# Sequence determinants of a designed minibinder against a *Pseudomonas* histidine phosphatase family protein

The target was a histidine phosphatase family protein from *Pseudomonas*, possibly one domain of a longer chain. Enzymes of this family are named for a catalytic histidine. Structures and binding outcomes alike were computed; nothing was measured in the laboratory.

Target sequence: MILYVRHGQTDYNSSNLWMGSIDSPLNEKGRIQAESLATELSDVCIDKIYSSPLIRAYETASFIAEKQKKSPEIVILPGLRERCFGALEGTVKDEMDRKNLALYSDVESEGEFAERIEYSMSSIDKNGLILIVSHSAVFRCLIEKLGYSTTPPLDVIMNCQVVQLNI

The site combined a target strand (I74, V75, I76), a helical face (Y58, E59, S62, A65, E66) and nearby loops carrying D23, P53, L54, L77 and P78. It therefore offered exposed backbone, greasy patches and acidic groups.

The binder was an 84-residue minibinder. Its first strand paired with the target strand, and its second helix lay across the helical face and loops. In each round, replacements were made in the best design so far, called the reference.

Starting binder sequence: MPKTRLAEGEPIKVEKDGKLYEFTYEEVKELYKKGKITLDGDLVYLPSDKKIVKEDFKEPKPVREQLIQILRIIAYDEERKKRQ

Structure prediction before any mutation:
């Protein structure tokens, strides 16, 4: 079984900014979210945690791991890092920019993004209960491009929301 | 404290003076703990045969972004240990 978690809130999320490859830490609300999620998951026996290399995801994973009875290992998967949005990073999100990402030469292409995620997912040991801690665009790619579904069905994942991934 | 590692086949690659160096997660962690590699914002100070000087690493763009991310993770874990 695979559980997926989007990292806790950062100041970029609360300010509605493109974050992408910017290595922003959890803010105070994000740390509270991660601690609450860790408590919720404390009775779930997680065998292994896979984390994005970005600090916001790793901090979230660390909160969860620390409340686990058997202290599961955290394995860093560089390919699970958020999509690079290039020069959009740090600017206010605009729906027109989101629709036109393919026009920006410094935004990571959908093909490159999907390819590295697919490779990372293929390297995961799926024995037992696995937790993935990663990002919103990664989640969307898994569902829209890589054939994953969720239980319950979900299109948008919120900060520190947990869902089951199915393939 | 949970144990952390990089996925297999994902070495940390660093280019310095036209040479490529590969590090494991444990190697970077040991260098960090010994004060041989440090992080100051986005700047990384690598060990050398000479005394480490900030000017040599002032422009960290040749240093791979992955190294900075891993150092940030290591620093986060080491600070948590001190508070426990």
């Amino acid at each position: 079984m695979i559980l997926y978690v989007r990292h806790g809130q950062t100041d970029y999320n609360s300010s509605n900014l493109w974050m992408g490859s910017i290595d922003s830490p959890l803010n105070e609300k994000g740390r509270i979210q991660a601690e609450s999620l860790a408590t919720e998951l404390s009775d779930v026996c997680i065998d292994k945690i896979y984390s994005s290399p970005l600090i916001r995801a790793y901090e979230t994973a660390s909160f969860i791991a620390e409340k686990q009875k058997k202290s599961p290992e955290i394995v860093i998967l560089p390919g699970l890092r958020e999509r690079c949005f290039g020069a959009l990073e740090g600017t206010v999100k605009d729906e027109m920019d989101r629709k036109n990402l393919a026009l920006y030469s410094d935004v990571e292409s959908e093909g490159e993004f999907a390819e590295r995620i697919e490779y990372s997912m293929s390297s995961i040991d799926k024995n037992g209960l696995i937790l993935i801690v990663s990002h919103s665009a990664v989640f969307r790619c898994l569902i829209e491009k890589l054939g994953y579904s969720t239980t319950p069905p979900l299109d948008v994942i919120m900060n520190c929301q947990v869902v089951q991934l199915n393939i | 404290m949970p144990k952390t590692r990089l996925a297999e086949g994902e070495p940390i690659k660093v280019e310095k003076d036209g040479k490529l160096y590969e590090f494991t997660y444990e190697e970077v962690k040991e260098l960090y703990k010994k004060g041989k590699i440090t992080l100051d914002g986005d700047l990384v100070y690598l060990p050398s045969d000479k005394k480490i000087v900030k000017e040599d690493f002032k422009e960290p763009k040749p240093v791979r972004e992955q190294l900075i991310q891993i150092l940030r993770i290591i620093a986060y874990d080491e600070e948590r240990k001190k508070r426990q």

## 1. Q69W/R80S

Both replacements lay on the binder's second helix. Q69 rested against target P53 and L54, while R80 formed a salt bridge with target E66. Introducing Q69W/R80S was predicted to give much looser binding, and the reference was retained. W69 reached P53, L54, P78 and R81, but S80 made no steady contact and the pose shifted. Serine carries no charge to pair with E66, which may have outweighed the tryptophan's added contacts.

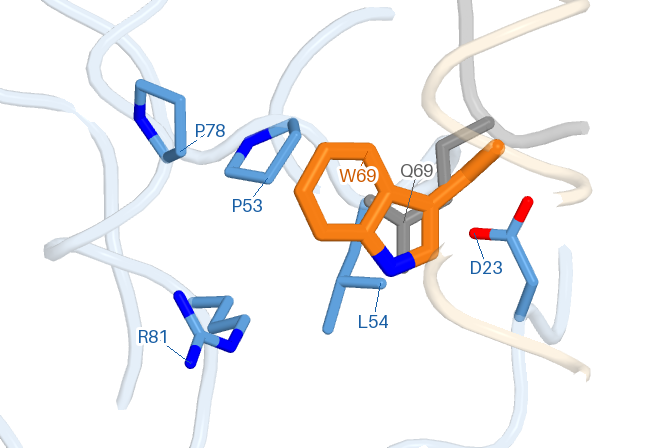
Close-up of Q69W, with the old side chain in gray, the new one in orange and target residues D23, P53, L54, P78 and R81 in blue. In every panel, a dashed line is a polar contact in that particular model; the text counts only contacts that most of the models share.

## 2. E10D/R72E

E10, in a binder loop, touched target P78. R72, on the second helix, paired its positive charge with target D23. As for E10D/R72E, the binder ended up binding far worse by prediction, so the reference stood. No reliable interface was modelled, so the new contacts cannot be described. A likely contributor was R72E, which would set an acid near the acidic D23.

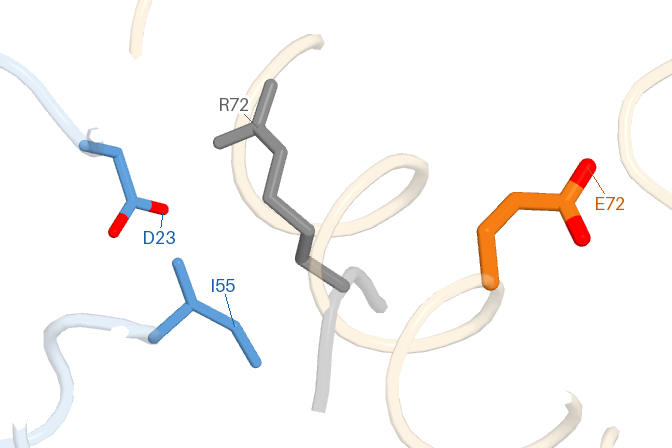
Close-up of R72E laid onto the earlier design's pose, with target residues D23 and I55.

## 3. I70M/I73Y

These second-helix isoleucines both met target I76, and I73 also touched P53 and Y58. The expectation from the model was that I70M/I73Y would weaken binding severely; neither replacement was kept. M70 lost its steady contact. Y73 kept P53 and hydrogen-bonded to its backbone, but left Y58 and I76 as the pose shifted. The lost hydrophobic contact probably cost more than the new hydrogen bond returned.

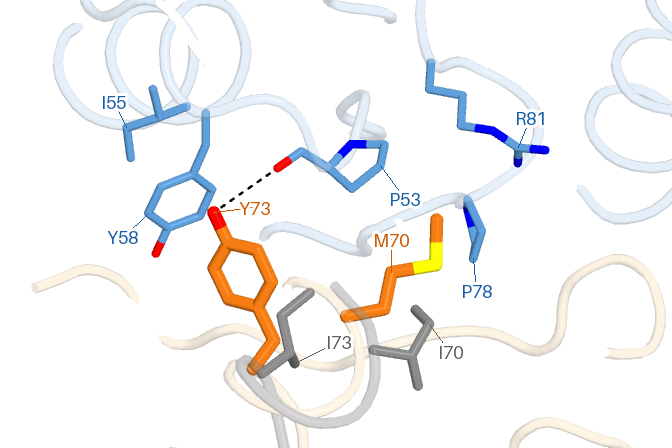
Close-up of I73Y and I70M, with the old binder laid onto the new pose and target residues P53, I55, Y58, P78 and R81.

## 4. I73V/D77E

I73 filled the space between target P53, Y58 and I76. One turn along the helix, D77 hydrogen-bonded to Y58 and lay against it. The binder bearing I73V/D77E underperformed the reference in the prediction, which was left unchanged. E77 preserved both interactions with Y58, whereas V73 held Y58 and I76 but lost P53. Valine's smaller side chain may account for part of the loss, although the pair was not separated.

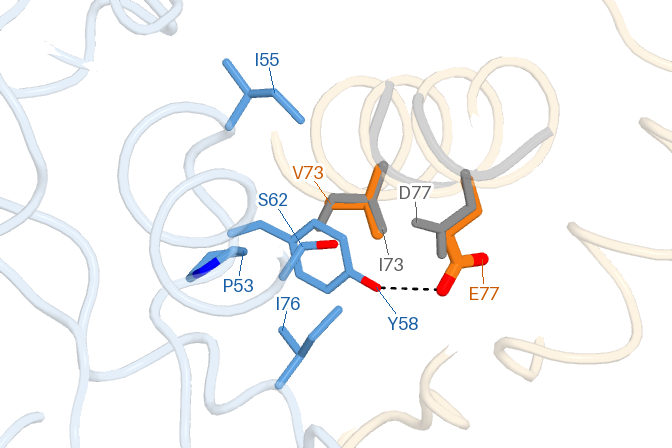
Close-up of I73V and D77E, with target residues P53, I55, Y58, S62 and I76.

## 5. D77W/R80T

D77 contributed a hydrogen bond to target Y58, and R80 a salt bridge to E66. With D77W/R80T introduced, the predicted result was much looser binding, and the reference carried on. W77 touched Y58 and I76 without the hydrogen bond, T80 found no steady partner, and the pose moved. Both replacements removed a charge, so lost polar pairing is a plausible cause.

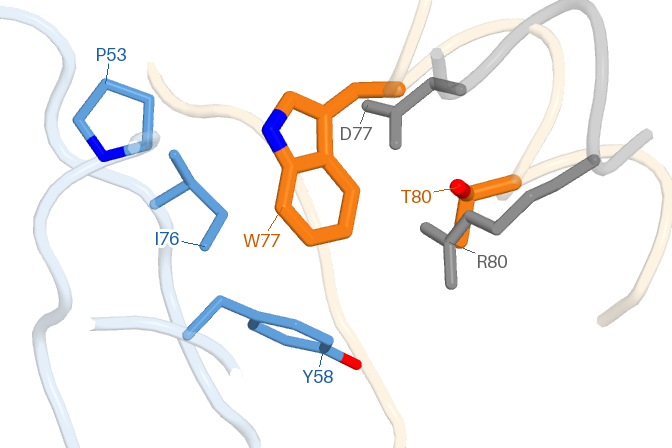
Close-up of D77W and R80T, with the old binder laid onto the new pose and target residues P53, Y58 and I76.

## 6. R5V/A7L

R5, on the binder's first strand, formed a salt bridge with target E73, lay against V75 and sat near the like-charged K48. A7 touched L77. Both residues also paired with the target strand through their backbones. As for R5V/A7L, the binder was predicted to bind worse, and the reference remained in place. The backbone pairing survived and L7 added contact with V75, but V5 lost the salt bridge. Elsewhere, E10 left P78 and I70 left I76, losses that fit a weaker interface.

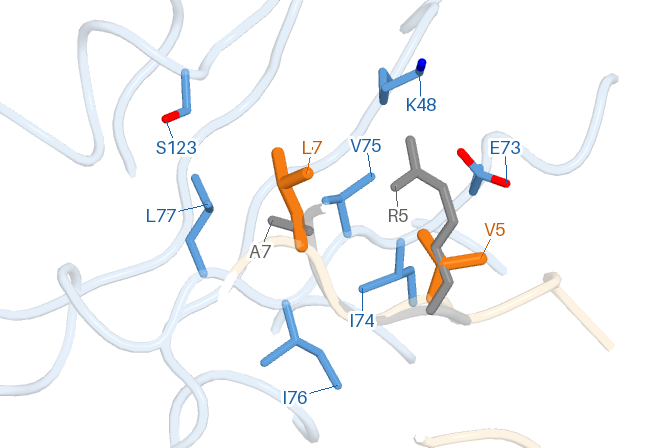
Close-up of R5V and A7L, with target residues K48, E73, I74, V75, I76, L77 and S123.

## 7. E10K/R80K

E10 lay against target P78, and R80 held its salt bridge with E66. The model's verdict was that E10K/R80K would weaken binding, so neither replacement was adopted. K80 kept the salt bridge and gained a hydrogen bond to S62, while K10 made no steady contact. The loss of the P78 contact may have contributed, since the contacts at position 80 looked intact.

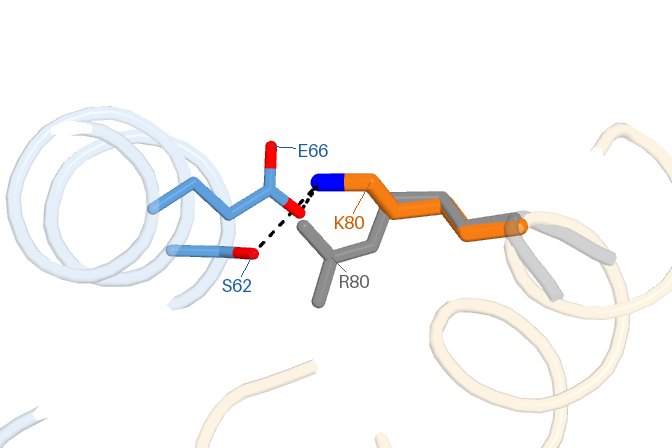
Close-up of R80K, with target residues S62 and E66.

## 8. R5M/I73F

R5 bridged to target E73 and touched V75; I73 occupied the pocket formed by P53, Y58 and I76. The binder bearing R5M/I73F fell far short of the reference by prediction, and the reference was kept. F73 still touched all three of its partners, and M5 retained its strand pairing without the salt bridge. Even so, the pose shifted and I70 lost I76. The bulkier phenylalanine may have been hard to accommodate, though the pair leaves this unproven.

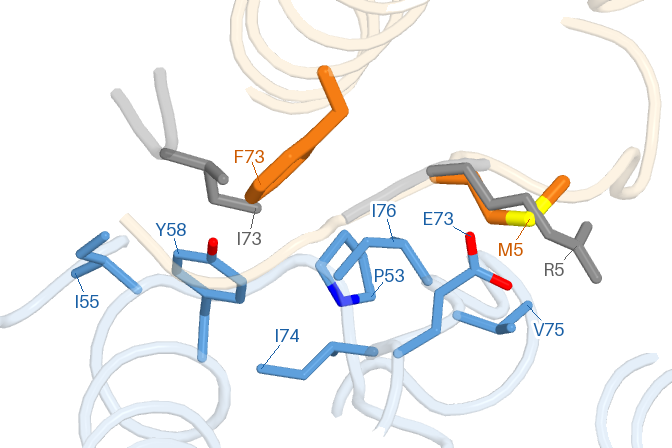
Close-up of R5M and I73F, with target residues P53, I55, Y58, E73, I74, V75 and I76.

## 9. Q69G/I73Y

Q69 covered target P53 and L54, next to I73 and its contacts with P53, Y58 and I76. Introducing Q69G/I73Y was predicted to loosen binding greatly, and the reference was unchanged. The model gave no dependable placement for this variant. Glycine has no side chain with which to cover the loop and tends to loosen a helix, which may have contributed.

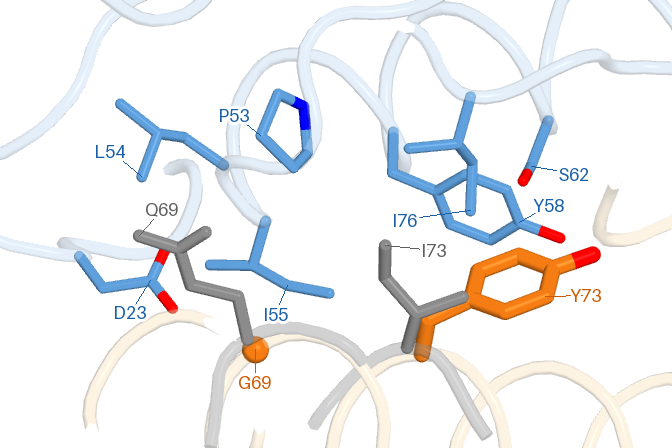
Close-up of I73Y and Q69G laid onto the earlier design's pose, with target residues D23, P53, L54, I55, Y58, S62 and I76.

## 10. Q69F/R72L

Here the replacements fell on Q69, against target P53 and L54, and on R72, in its salt bridge with D23. As for Q69F/R72L, predicted binding ended up far worse, and the reference was not displaced. Again the interface could not be placed with confidence. Leucine cannot form a salt bridge with D23, a probable part of the cost; the effect of F69 cannot be separated from it.

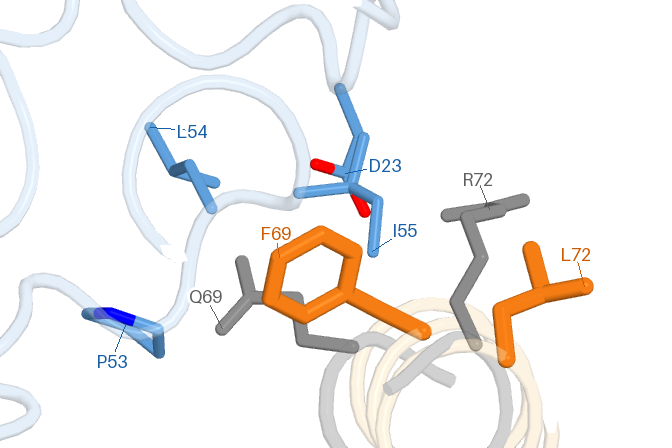
Close-up of Q69F and R72L laid onto the earlier design's pose, with target residues D23, P53, L54 and I55.

## 11. R5K/E65Q

R5 held its salt bridge with target E73, and E65, on the second helix, only grazed S21. The modelled expectation was that R5K/E65Q would leave binding essentially unchanged, and the reference was retained. K5 kept the salt bridge, the V75 contact and the strand pairing, while Q65 had no steady partner. Lysine preserves arginine's positive charge, which probably explains the small effect.

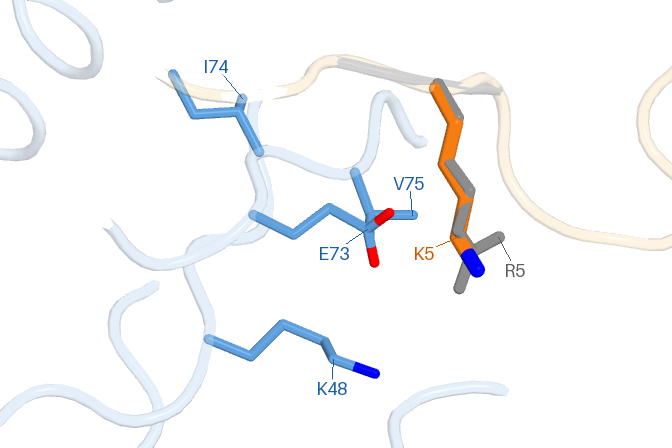
Close-up of R5K, with target residues K48, E73, I74 and V75.

## 12. T4W/Y76K

T4, on the first strand, hydrogen-bonded to target Y58 and touched I76. Y76, on the second helix, spread over I55, Y58 and E59. The binder bearing T4W/Y76K was predicted to do far worse than the reference, which continued. No trustworthy pose emerged. Lysine lacks the aromatic ring that had covered I55 and Y58, one likely reason.

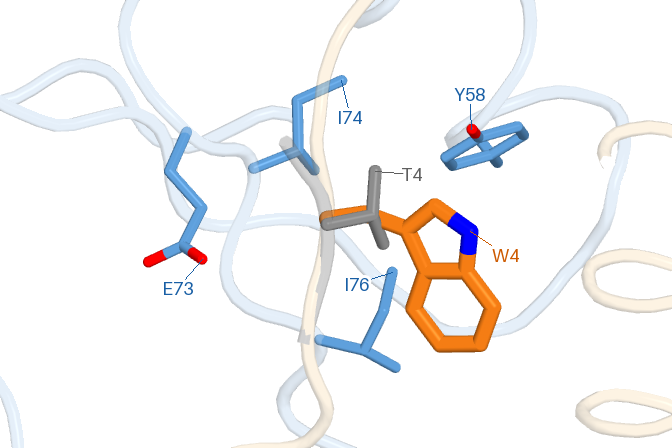
Close-up of T4W, with target residues Y58, E73, I74 and I76.

## 13. I70T/R80E

I70 met target I76, and R80 was paired with the acidic E66. Introducing I70T/R80E was predicted to give much looser binding, so the reference persisted. The interface was not modelled reliably. E80 would bring a negative charge towards E66, and repulsion there is a reasonable inference.

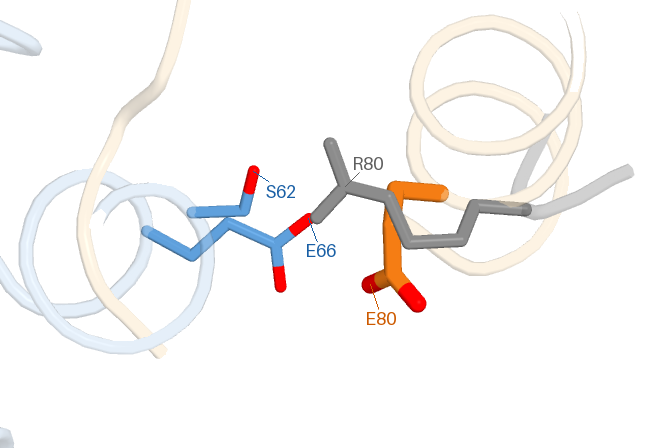
Close-up of R80E laid onto the earlier design's pose, with target residues S62 and E66.

## 14. Q69N/Y76N

Q69 covered target P53 and L54, and Y76 covered I55, Y58 and E59. As for Q69N/Y76N, the binder was computed to bind far worse, and the reference was preserved. After a shift in pose, N69 made only slight contact with S21 and N76 only slight contact with D23. Asparagine is probably too small and polar to replace the tyrosine's broad contact.

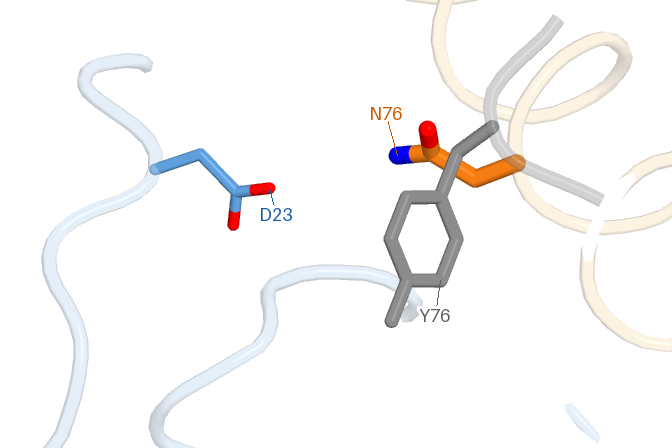
Close-up of Y76N, with the old binder laid onto the new pose and target residue D23.

## 15. R5E/E65Q

R5 bridged to target E73 beside the basic K48, and E65 made marginal contact with S21. The model indicated that R5E/E65Q would strengthen binding, and this variant became the new reference. E5 kept its backbone pairing with I74 and I76 but lost the salt bridge and lay near the like-charged E73. Q65 still only grazed S21. The contacts do not explain the gain. Since round 11 also carried E65Q, the comparison favors glutamate over lysine at position 5.

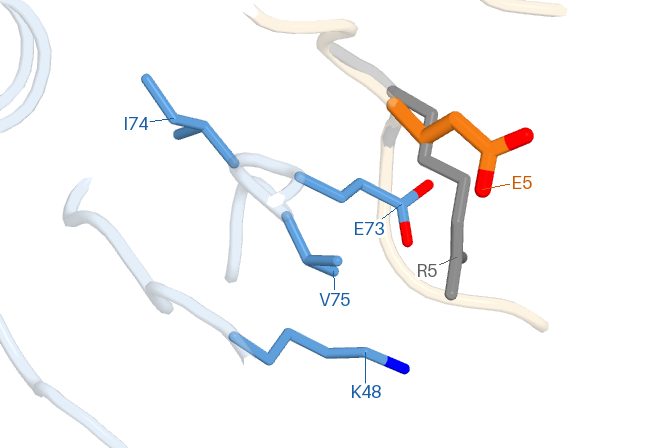
Close-up of R5E, with target residues K48, E73, I74 and V75.

## 16. K13L/V44L

K13, on the binder's second strand, and V44, in a loop, both lacked steady target contacts. The binder bearing K13L/V44L was predicted to outperform the reference, and both replacements were carried forward. Neither leucine touched the target. Elsewhere, the side chain of R72 gained a hydrogen bond to the backbone of D23. Any benefit was presumably indirect, and the contacts do not show which leucine mattered.

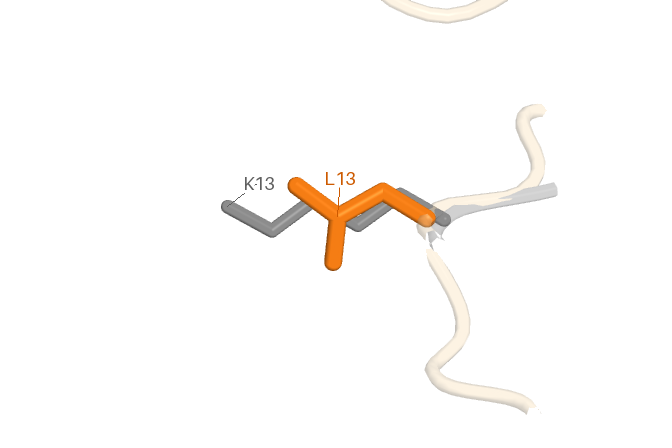
Close-up of K13L, with no target residue near enough to be drawn.

## 17. L6S/Y76Q

L6, on the first strand, lay against target I76, while Y76 covered I55, Y58 and E59. Introducing L6S/Y76Q was predicted to loosen binding greatly, and the reference was kept. No dependable interface was modelled. Both replacements gave up hydrophobic surface where the target is greasy, a likely cause.

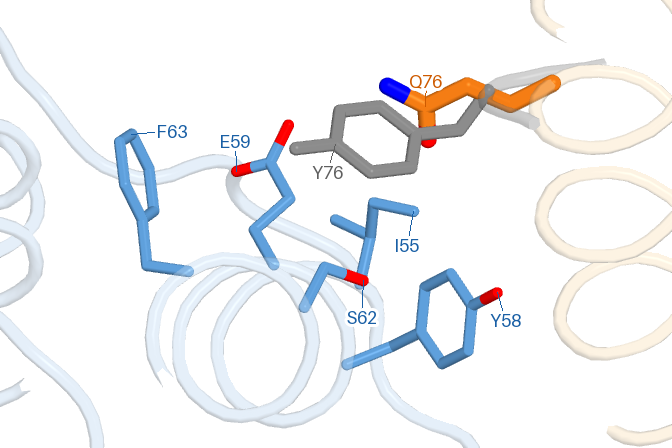
Close-up of Y76Q, with target residues I55, Y58, E59, S62 and F63.

## The final design

The best design was the round 16 variant, which carried R5E, K13L, V44L and E65Q. It was predicted to bind far better than the starting binder, with a confidently modelled interface.

Final binder sequence: MPKTELAEGEPILVEKDGKLYEFTYEEVKELYKKGKITLDGDLLYLPSDKKIVKEDFKEPKPVRQQLIQILRIIAYDEERKKRQ

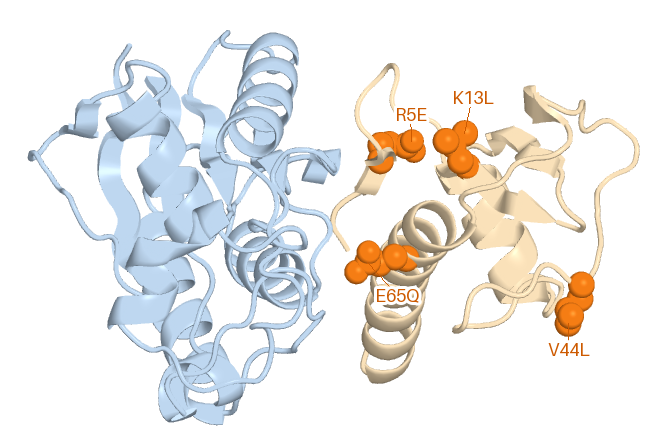
The whole final complex, with the target in pale blue, the binder in pale orange and the side chains that differ from the start as orange spheres.

## What this target wants from a binder

The predictions favor a first strand that pairs through its backbone with target I74 and I76. At position 5 they favored glutamate; lysine was about equal to the original arginine, both tested alongside E65Q. Valine and methionine appeared only in losing pairs.

On the second helix, I73 suits the space between P53, Y58 and I76. Valine, phenylalanine and tyrosine there all belonged to losing pairs, so isoleucine's size and shape seem worth keeping. Y76 offers broad aromatic contact with I55 and Y58, and lysine, asparagine and glutamine all accompanied large predicted losses. I70 and L6 supply further hydrophobic contact with I76.

Charge matters at the edges. Positions 72 and 80 favor a positive side chain facing D23 and E66, and acidic replacements there are best avoided. D77 is worth keeping for its hydrogen bond to Y58. Q69 also seems best left alone: larger, smaller and absent side chains all came with large predicted losses, even when tryptophan added contacts.

Most of these lessons come from paired replacements, so the share owed to each residue remains uncertain. The leucines at positions 13 and 44 also show that predicted gains can arise away from the interface.